Biochemist: The target is an antibiotic biosynthesis monooxygenase from Zooshikella.

Target sequence: MMIKVIVSRQLSEGVEPNYEILLKEALQTVVIASGFISAESLVDVNDANHRLLISHWTDIQSWQKWLYSEARKNLVGQIRPMLCYEEEVKIYIHSEQHLGLVSVTPHR

Starting nanobody, numbered sequentially along the chain: QVQLQESGGGLVQAGGSLRLSCAASGRLSSVAFMGWFRKAPGKEREFVAAIDLSDDDIYYADSVKGRFAFSRDNAKNTVYLQMNSLKPEDTAVYYCVATRLVKGRFRPNRFNNYWGQGTQVTVSS

Modelled complex:
């Protein structure tokens, strides 16, 4: 079941260019990960230090393999000192996929 | 509530070495990370190296890997940065940072960063 993963980060003041370099390295690494489909990096228009990374994966197992990989650990280990909070990770499926898993009467 | 004192900066020729020290005091029990950032004139502050105190894993920026070595006193009050094969591009004010983790009930854990005053490193060609 295909998933979307949303990683939310709040950067400390003054680290934005350094974060962009590390994010670029992370994206260059993850594009060859098994089950990776795509990613996009977003900036909150009201807070340039509030960042979202949205990635799309073929299944949760592929995401978990990347999540626990040494490559991701190394990149995130450099990013964490730049954050005001621990990053938040939320995992979603498309609502149409959820409807396909439940009966034809979804409002019961 | 965490105080940091850096030392060991100075003027050195390219190819030379310096060792930075950062002594920490105050409320250290919840410090999750300790590390170094640097700021050169006309540039934003950049990550250099840090230790995650939960597992003692050490992280380096690619620009310093193989040249800089991070270490820590067993008493856990002082961290060091051994800087070898110094280049003019390493010229910067180096800041020690300590990060306290504050557990959140209704939100992710907060990181409170404490910064030293900085120590100047100048590498002449």

All structures and binding changes here are computed predictions, not measurements.

What does D to W at position 52, in the binder's CDR2, do?

Structural biologist: It is expected to hurt badly. Binder D52 forms a salt bridge with target R80, and the mutant has no reliable placement on the target. Tryptophan removes the negative charge and adds a bulky ring, and either could be responsible. The starting sequence remains the working design.

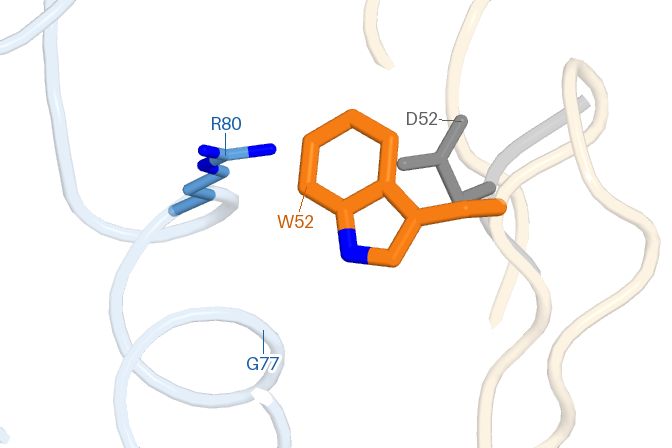
D to W at position 52 near target G77 and R80, with the old side chain gray, the new one orange and target residues blue. The close-ups each come from a single predicted structure, whose polar contacts are dashed; the discussion ignores those that don't recur across predictions.

Biochemist: What about P to E at position 108 with N to L at position 109, in CDR3?

Structural biologist: That is a large predicted loss. Binder P108 rests against target E86 and E88, while N109 shares a backbone hydrogen bond with E86. The new contacts are uncertain. A glutamate beside two target glutamates could be repelled, but the two edits' effects cannot be separated.

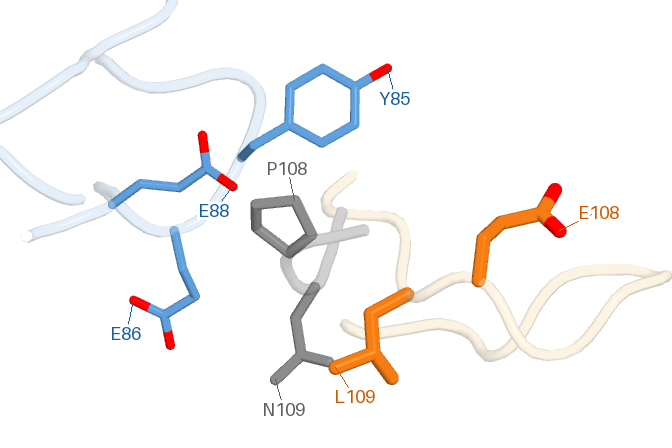
P to E at position 108 and N to L at position 109, overlaid on the earlier pose near target Y85, E86 and E88.

Biochemist: And F to D at position 33, in CDR1, with R to L at position 110, in CDR3?

Structural biologist: The pair is computed to be strongly unfavorable. Binder F33 lies against target R80, and binder R110 against target Y85. Aspartate might seem a natural partner for arginine, but no dependable binding arrangement emerges. Lost packing at either site could be the cause.

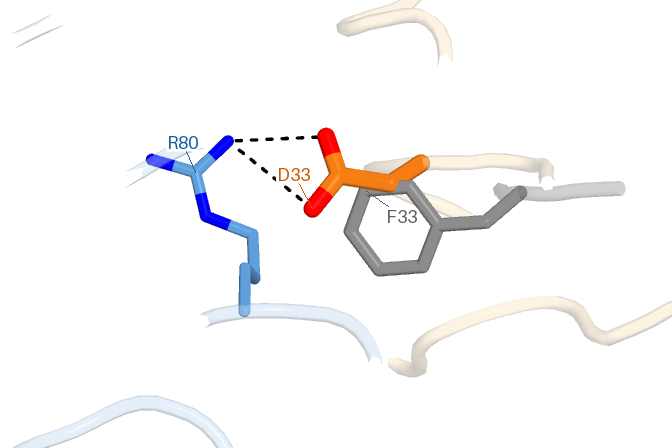
F to D at position 33 beside target R80.

Biochemist: How does D to K at position 52 fare?

Structural biologist: The predicted loss is large, and the mutant's placement is unclear. Lysine puts a positive charge where the binder pairs with target R80. Since tryptophan also fares poorly, the likely common cause is removal of the salt bridge.

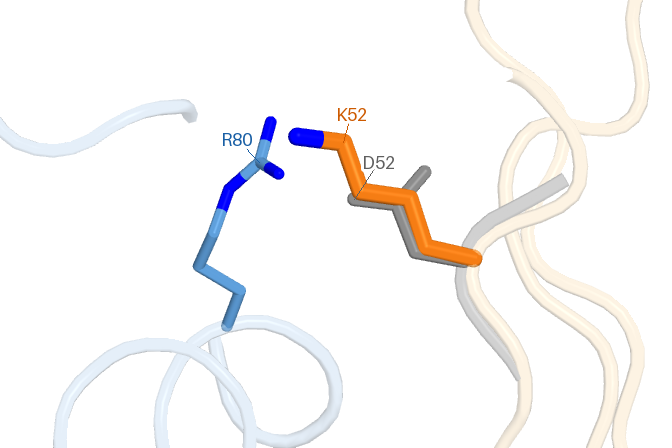
D to K at position 52, overlaid on the earlier pose beside target R80.

Biochemist: What happens with D to S at position 57, in CDR2?

Structural biologist: It is expected to hurt, though less severely. Binder D57 makes a salt bridge with target K73, which a neutral serine cannot reproduce. The mutant's geometry is uncertain, but binder D55 also pairs with K73 in the working design and might soften the loss.

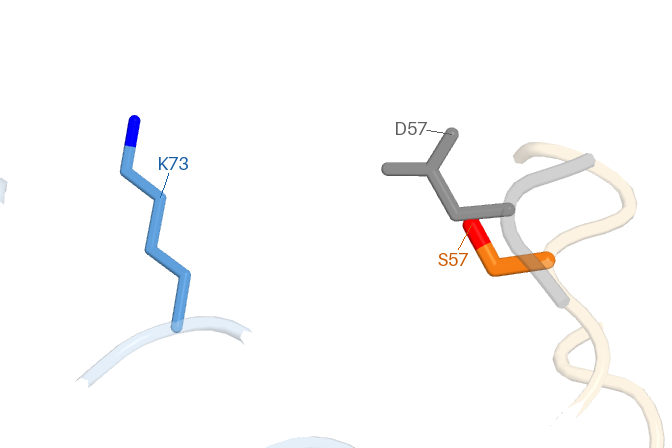
D to S at position 57 beside target K73.

Biochemist: Take Y to F at position 59, in CDR2, with N to W at position 109.

Structural biologist: Together they are computed to be very unfavorable. Binder Y59 sits against target N74 and G77 on a helix, and binder N109 meets the target loop at E86. One edit removes a hydroxyl and the other adds considerable bulk. Without a trustworthy structure for the mutant, neither can be singled out.

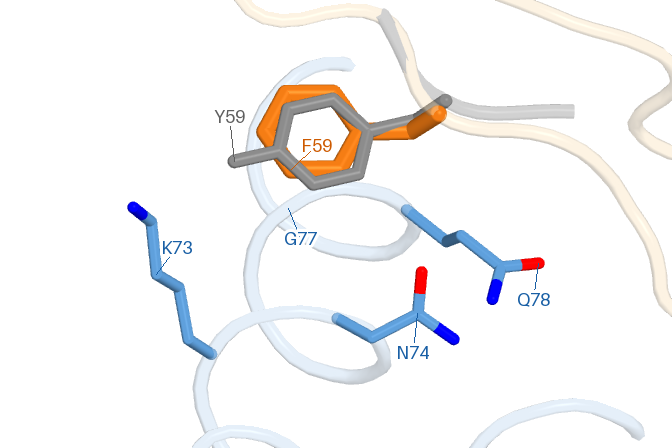
Y to F at position 59 near target K73, N74, G77 and Q78.

Biochemist: What about N to P at position 109 with F to Y at position 111, both in CDR3?

Structural biologist: They bring a large predicted loss. Binder N109 and F111 make backbone hydrogen bonds to target E86 and C84 respectively, and the phenyl ring lies along target L83 through E86. The mutant cannot be placed with confidence. Proline restricts the backbone and lacks an amide hydrogen, so it may disturb this pairing, though this mutant alone cannot show that.

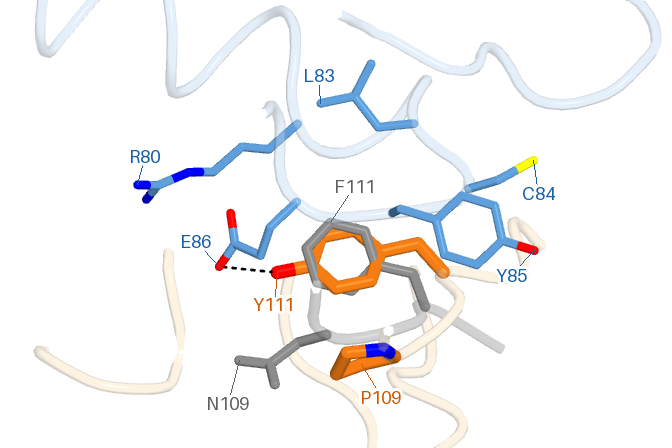
N to P at position 109 and F to Y at position 111 near target R80 and L83 through E86.

Biochemist: And D to F at position 57 with F to Q at position 111?

Structural biologist: That combination is expected to hurt greatly. It removes both the charge facing target K73 and the aromatic ring along target L83 through E86. Either loss could matter, and where the replacements would sit is unresolved.

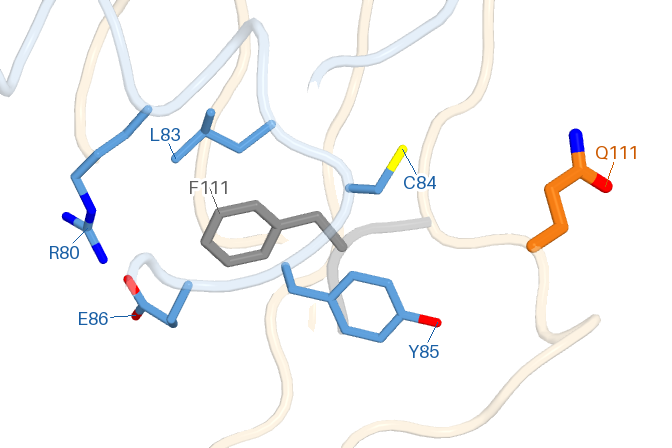
F to Q at position 111, overlaid on the earlier pose near target R80 and L83 through E86.

Biochemist: What does R to I at position 107, in CDR3, do?

Structural biologist: It is computed to be highly unfavorable. Binder R107 hydrogen-bonds to target Y85, and the mutant has no well-defined fit. Isoleucine is shorter and its side chain cannot hydrogen-bond, which suggests that reach and polarity matter here.

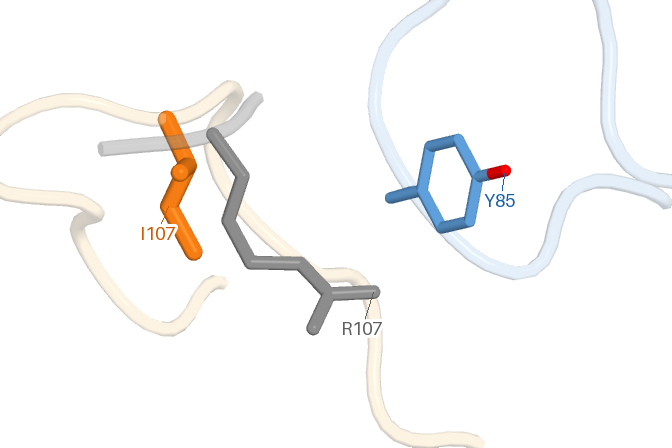
R to I at position 107 beside target Y85.

Biochemist: How about F to I at position 33 with T to V at position 99, in CDR3?

Structural biologist: This is a predicted gain, and both edits enter the working design. Binder I33 keeps the contact with target R80 and adds P81. Binder V99 grazes P81 too, whereas T99 has no consistent partner. In the framework, E46 picks up target N18 while F47 loses target M82. Branched nonpolar side chains may fit the proline ring well, though the credit here belongs to the pair.

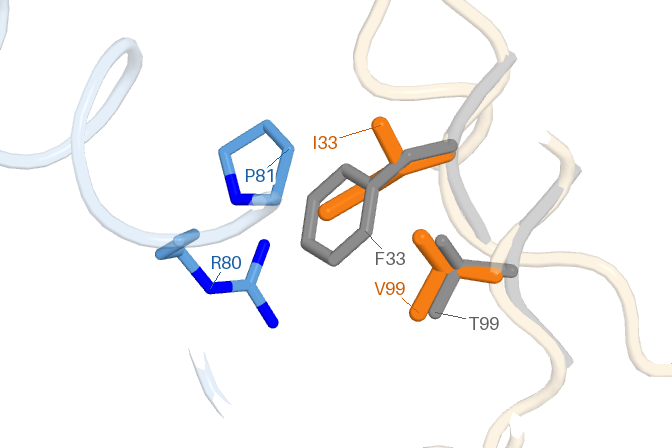
F to I at position 33 and T to V at position 99 near target R80 and P81.

Biochemist: What about N to D at position 109?

Structural biologist: It is expected to hurt a great deal. Binder N109 pairs backbone to backbone with target E86, while the mutant's contacts cannot be assigned. Aspartate has nearly the same shape as asparagine, so repulsion from target E86 and nearby E88 is a plausible explanation.

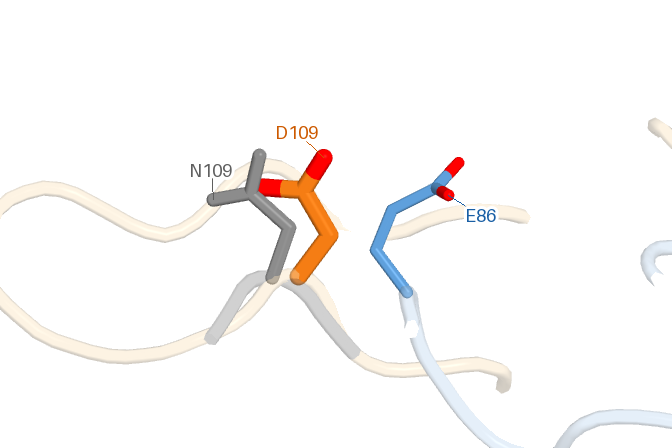
N to D at position 109 beside target E86.

Biochemist: And Y to Q at position 59?

Structural biologist: A large loss is predicted, with no convincing bound arrangement. In the working design, Y59 covers target K73, N74 and G77. Glycine leaves an open patch on a helix, which a flat ring probably covers better than a flexible glutamine does.

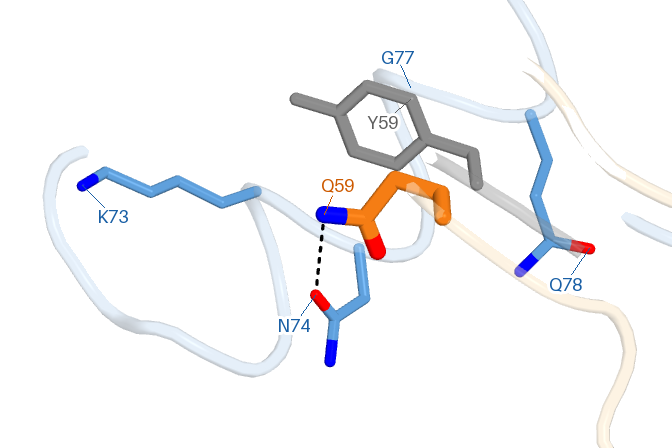
Y to Q at position 59 near target K73, N74, G77 and Q78.

Biochemist: What happens with I to F at position 33, restoring the original residue?

Structural biologist: The reversal is computed to be strongly unfavorable. Binder I33 nestles against target R80 and P81, whereas the phenylalanine mutant has no secure placement. Because V99 stays, this shows that isoleucine matters in this background, perhaps because a larger ring crowds the site.

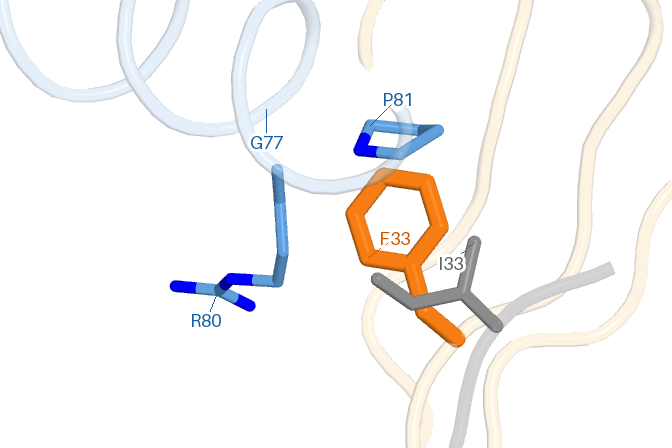
I to F at position 33 near target G77, R80 and P81.

Biochemist: How does N to H at position 113, in CDR3, fare?

Structural biologist: It is expected to help, and it joins the working design. Binder N113 only brushes target S12, P81 and L83. Histidine rests against S12 and hydrogen-bonds to the P81 backbone, so its ring may bridge the gap better. The binder also shifts, bringing its L101 against target R80, L83 and Y85. It gives up the contacts of E46 with target N18 and P108 with target E88, plus the N109 backbone bond to target E86, so the gain may reflect the whole rearrangement.

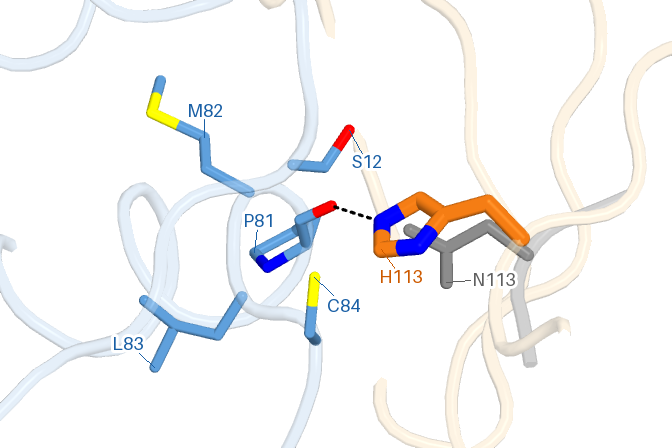
N to H at position 113 near target S12 and P81 through C84.

Biochemist: Take L to T at position 28 with I to A at position 33, both in CDR1.

Structural biologist: The result is a large predicted loss, with the binding geometry left in doubt. Binder L28 has no lasting target contact, while I33 touches target R80 and P81. Alanine may be too small to fill that space, although an effect of position 28 on the loop cannot be excluded.

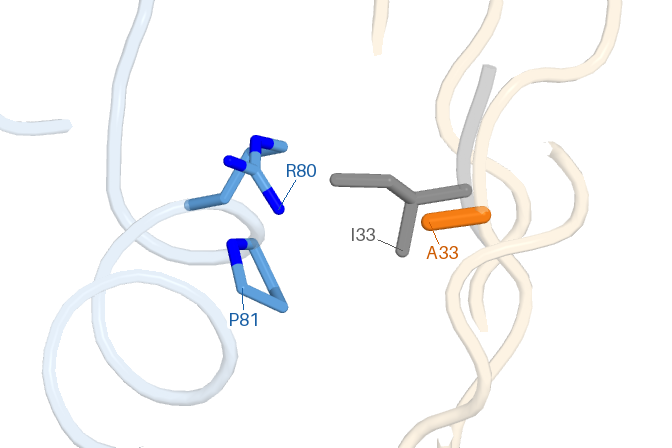
I to A at position 33 near target R80 and P81.

Biochemist: What about I to Q at position 33 with R to Q at position 105, in CDR3?

Structural biologist: These are expected to hurt substantially. Binder Q33 still reaches target R80 and P81, but Q105 drops the contact that R105 makes with target Y85. The binder shifts, and its L101 leaves target R80, L83 and Y85. A polar amide may suit the proline less well than isoleucine does, but either edit could drive the loss.

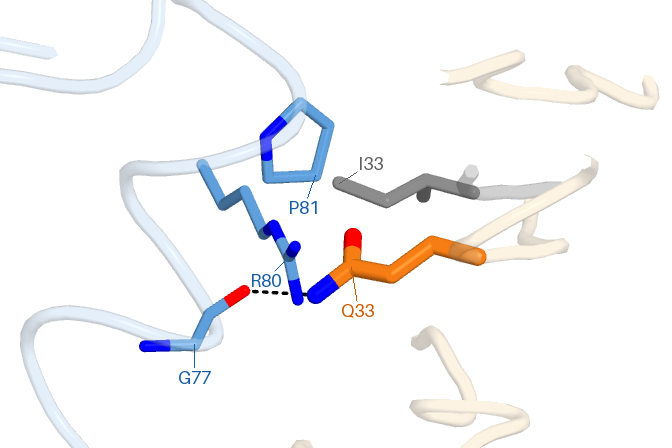
I to Q at position 33 near target G77, R80 and P81.

Biochemist: And N to D at position 112, in CDR3?

Structural biologist: It is computed to be favorable and is carried into the working design. Binder N112 touches target C84 and hydrogen-bonds to its backbone, yet D112 has no stable target contact, so local contacts do not explain the gain. Elsewhere, binder R45 gains a backbone hydrogen bond with target G14, E46 regains target N18, and P108 regains target E88, while L101 leaves target R80, L83 and Y85. The benefit may be indirect.

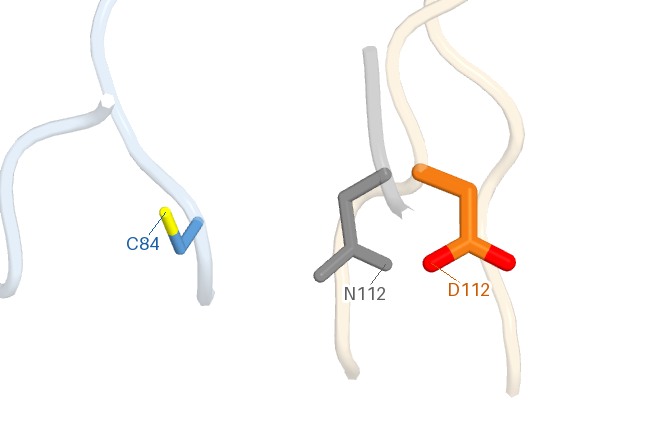
N to D at position 112 beside target C84.

Biochemist: What does F to Y at position 111 do by itself?

Structural biologist: It is predicted to be about neutral, so the working design keeps F111. Tyrosine preserves the packing along target L83 through E86 and the backbone bond to C84, and adds a contact with target R80 to no clear benefit. That tolerance points toward proline as the problem in the earlier pairing of positions 109 and 111, although the background differs.

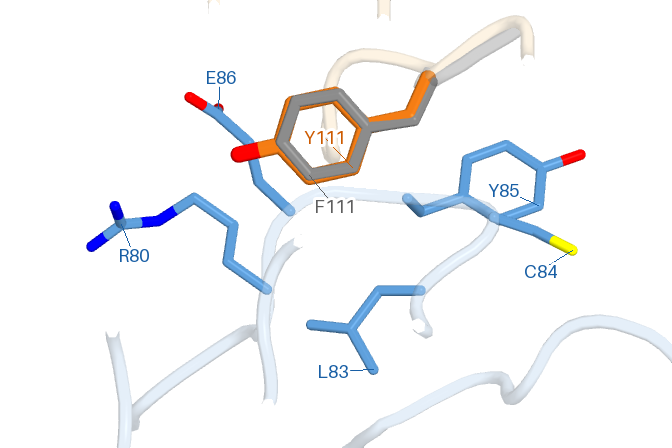
F to Y at position 111 near target R80 and L83 through E86.

Biochemist: Which design comes out best overall?

Structural biologist: The one carrying F to I at position 33, T to V at position 99, N to D at position 112 and N to H at position 113. It shows a large predicted gain over the start, and its interface is modelled with confidence.

Its sequence is: QVQLQESGGGLVQAGGSLRLSCAASGRLSSVAIMGWFRKAPGKEREFVAAIDLSDDDIYYADSVKGRFAFSRDNAKNTVYLQMNSLKPEDTAVYYCVAVRLVKGRFRPNRFDHYWGQGTQVTVSS

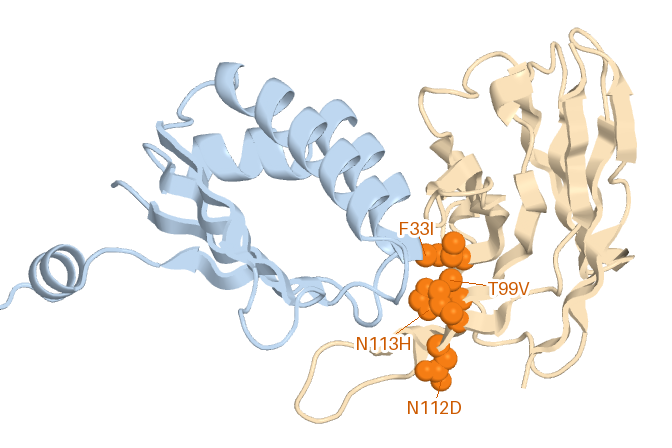
The final complex, with the target pale blue, the binder pale orange and side chains that differ from the start as orange spheres.

Biochemist: So what does this target want from a binder?

Structural biologist: Along the target helix, the predictions favor acidic side chains at binder positions 52 and 57, facing target R80 and K73, and tyrosine at 59 over target G77. Around target P81, they favor isoleucine at binder position 33, accompanied by valine at 99, and histidine at 113 to reach the target backbone. Framework F37 and F47 also cover that proline, though neither is varied.

Along the target loop from L83 to E86, they favor a hydrogen-bonding arginine at binder position 107, asparagine at 109, and phenylalanine or tyrosine at 111, with positions 109 and 111 pairing through their backbones. Aspartate is preferred to asparagine at 112, for unclear reasons.

They argue against removing the salt bridges, placing a positive charge opposite target R80, or adding acid at binder position 109 beside target E86. They also disfavor trading Y59 for glutamine, R107 for isoleucine, or I33 for phenylalanine. Small or polar residues at 33 and glutamine at 111 look risky too, though that evidence comes only from paired edits.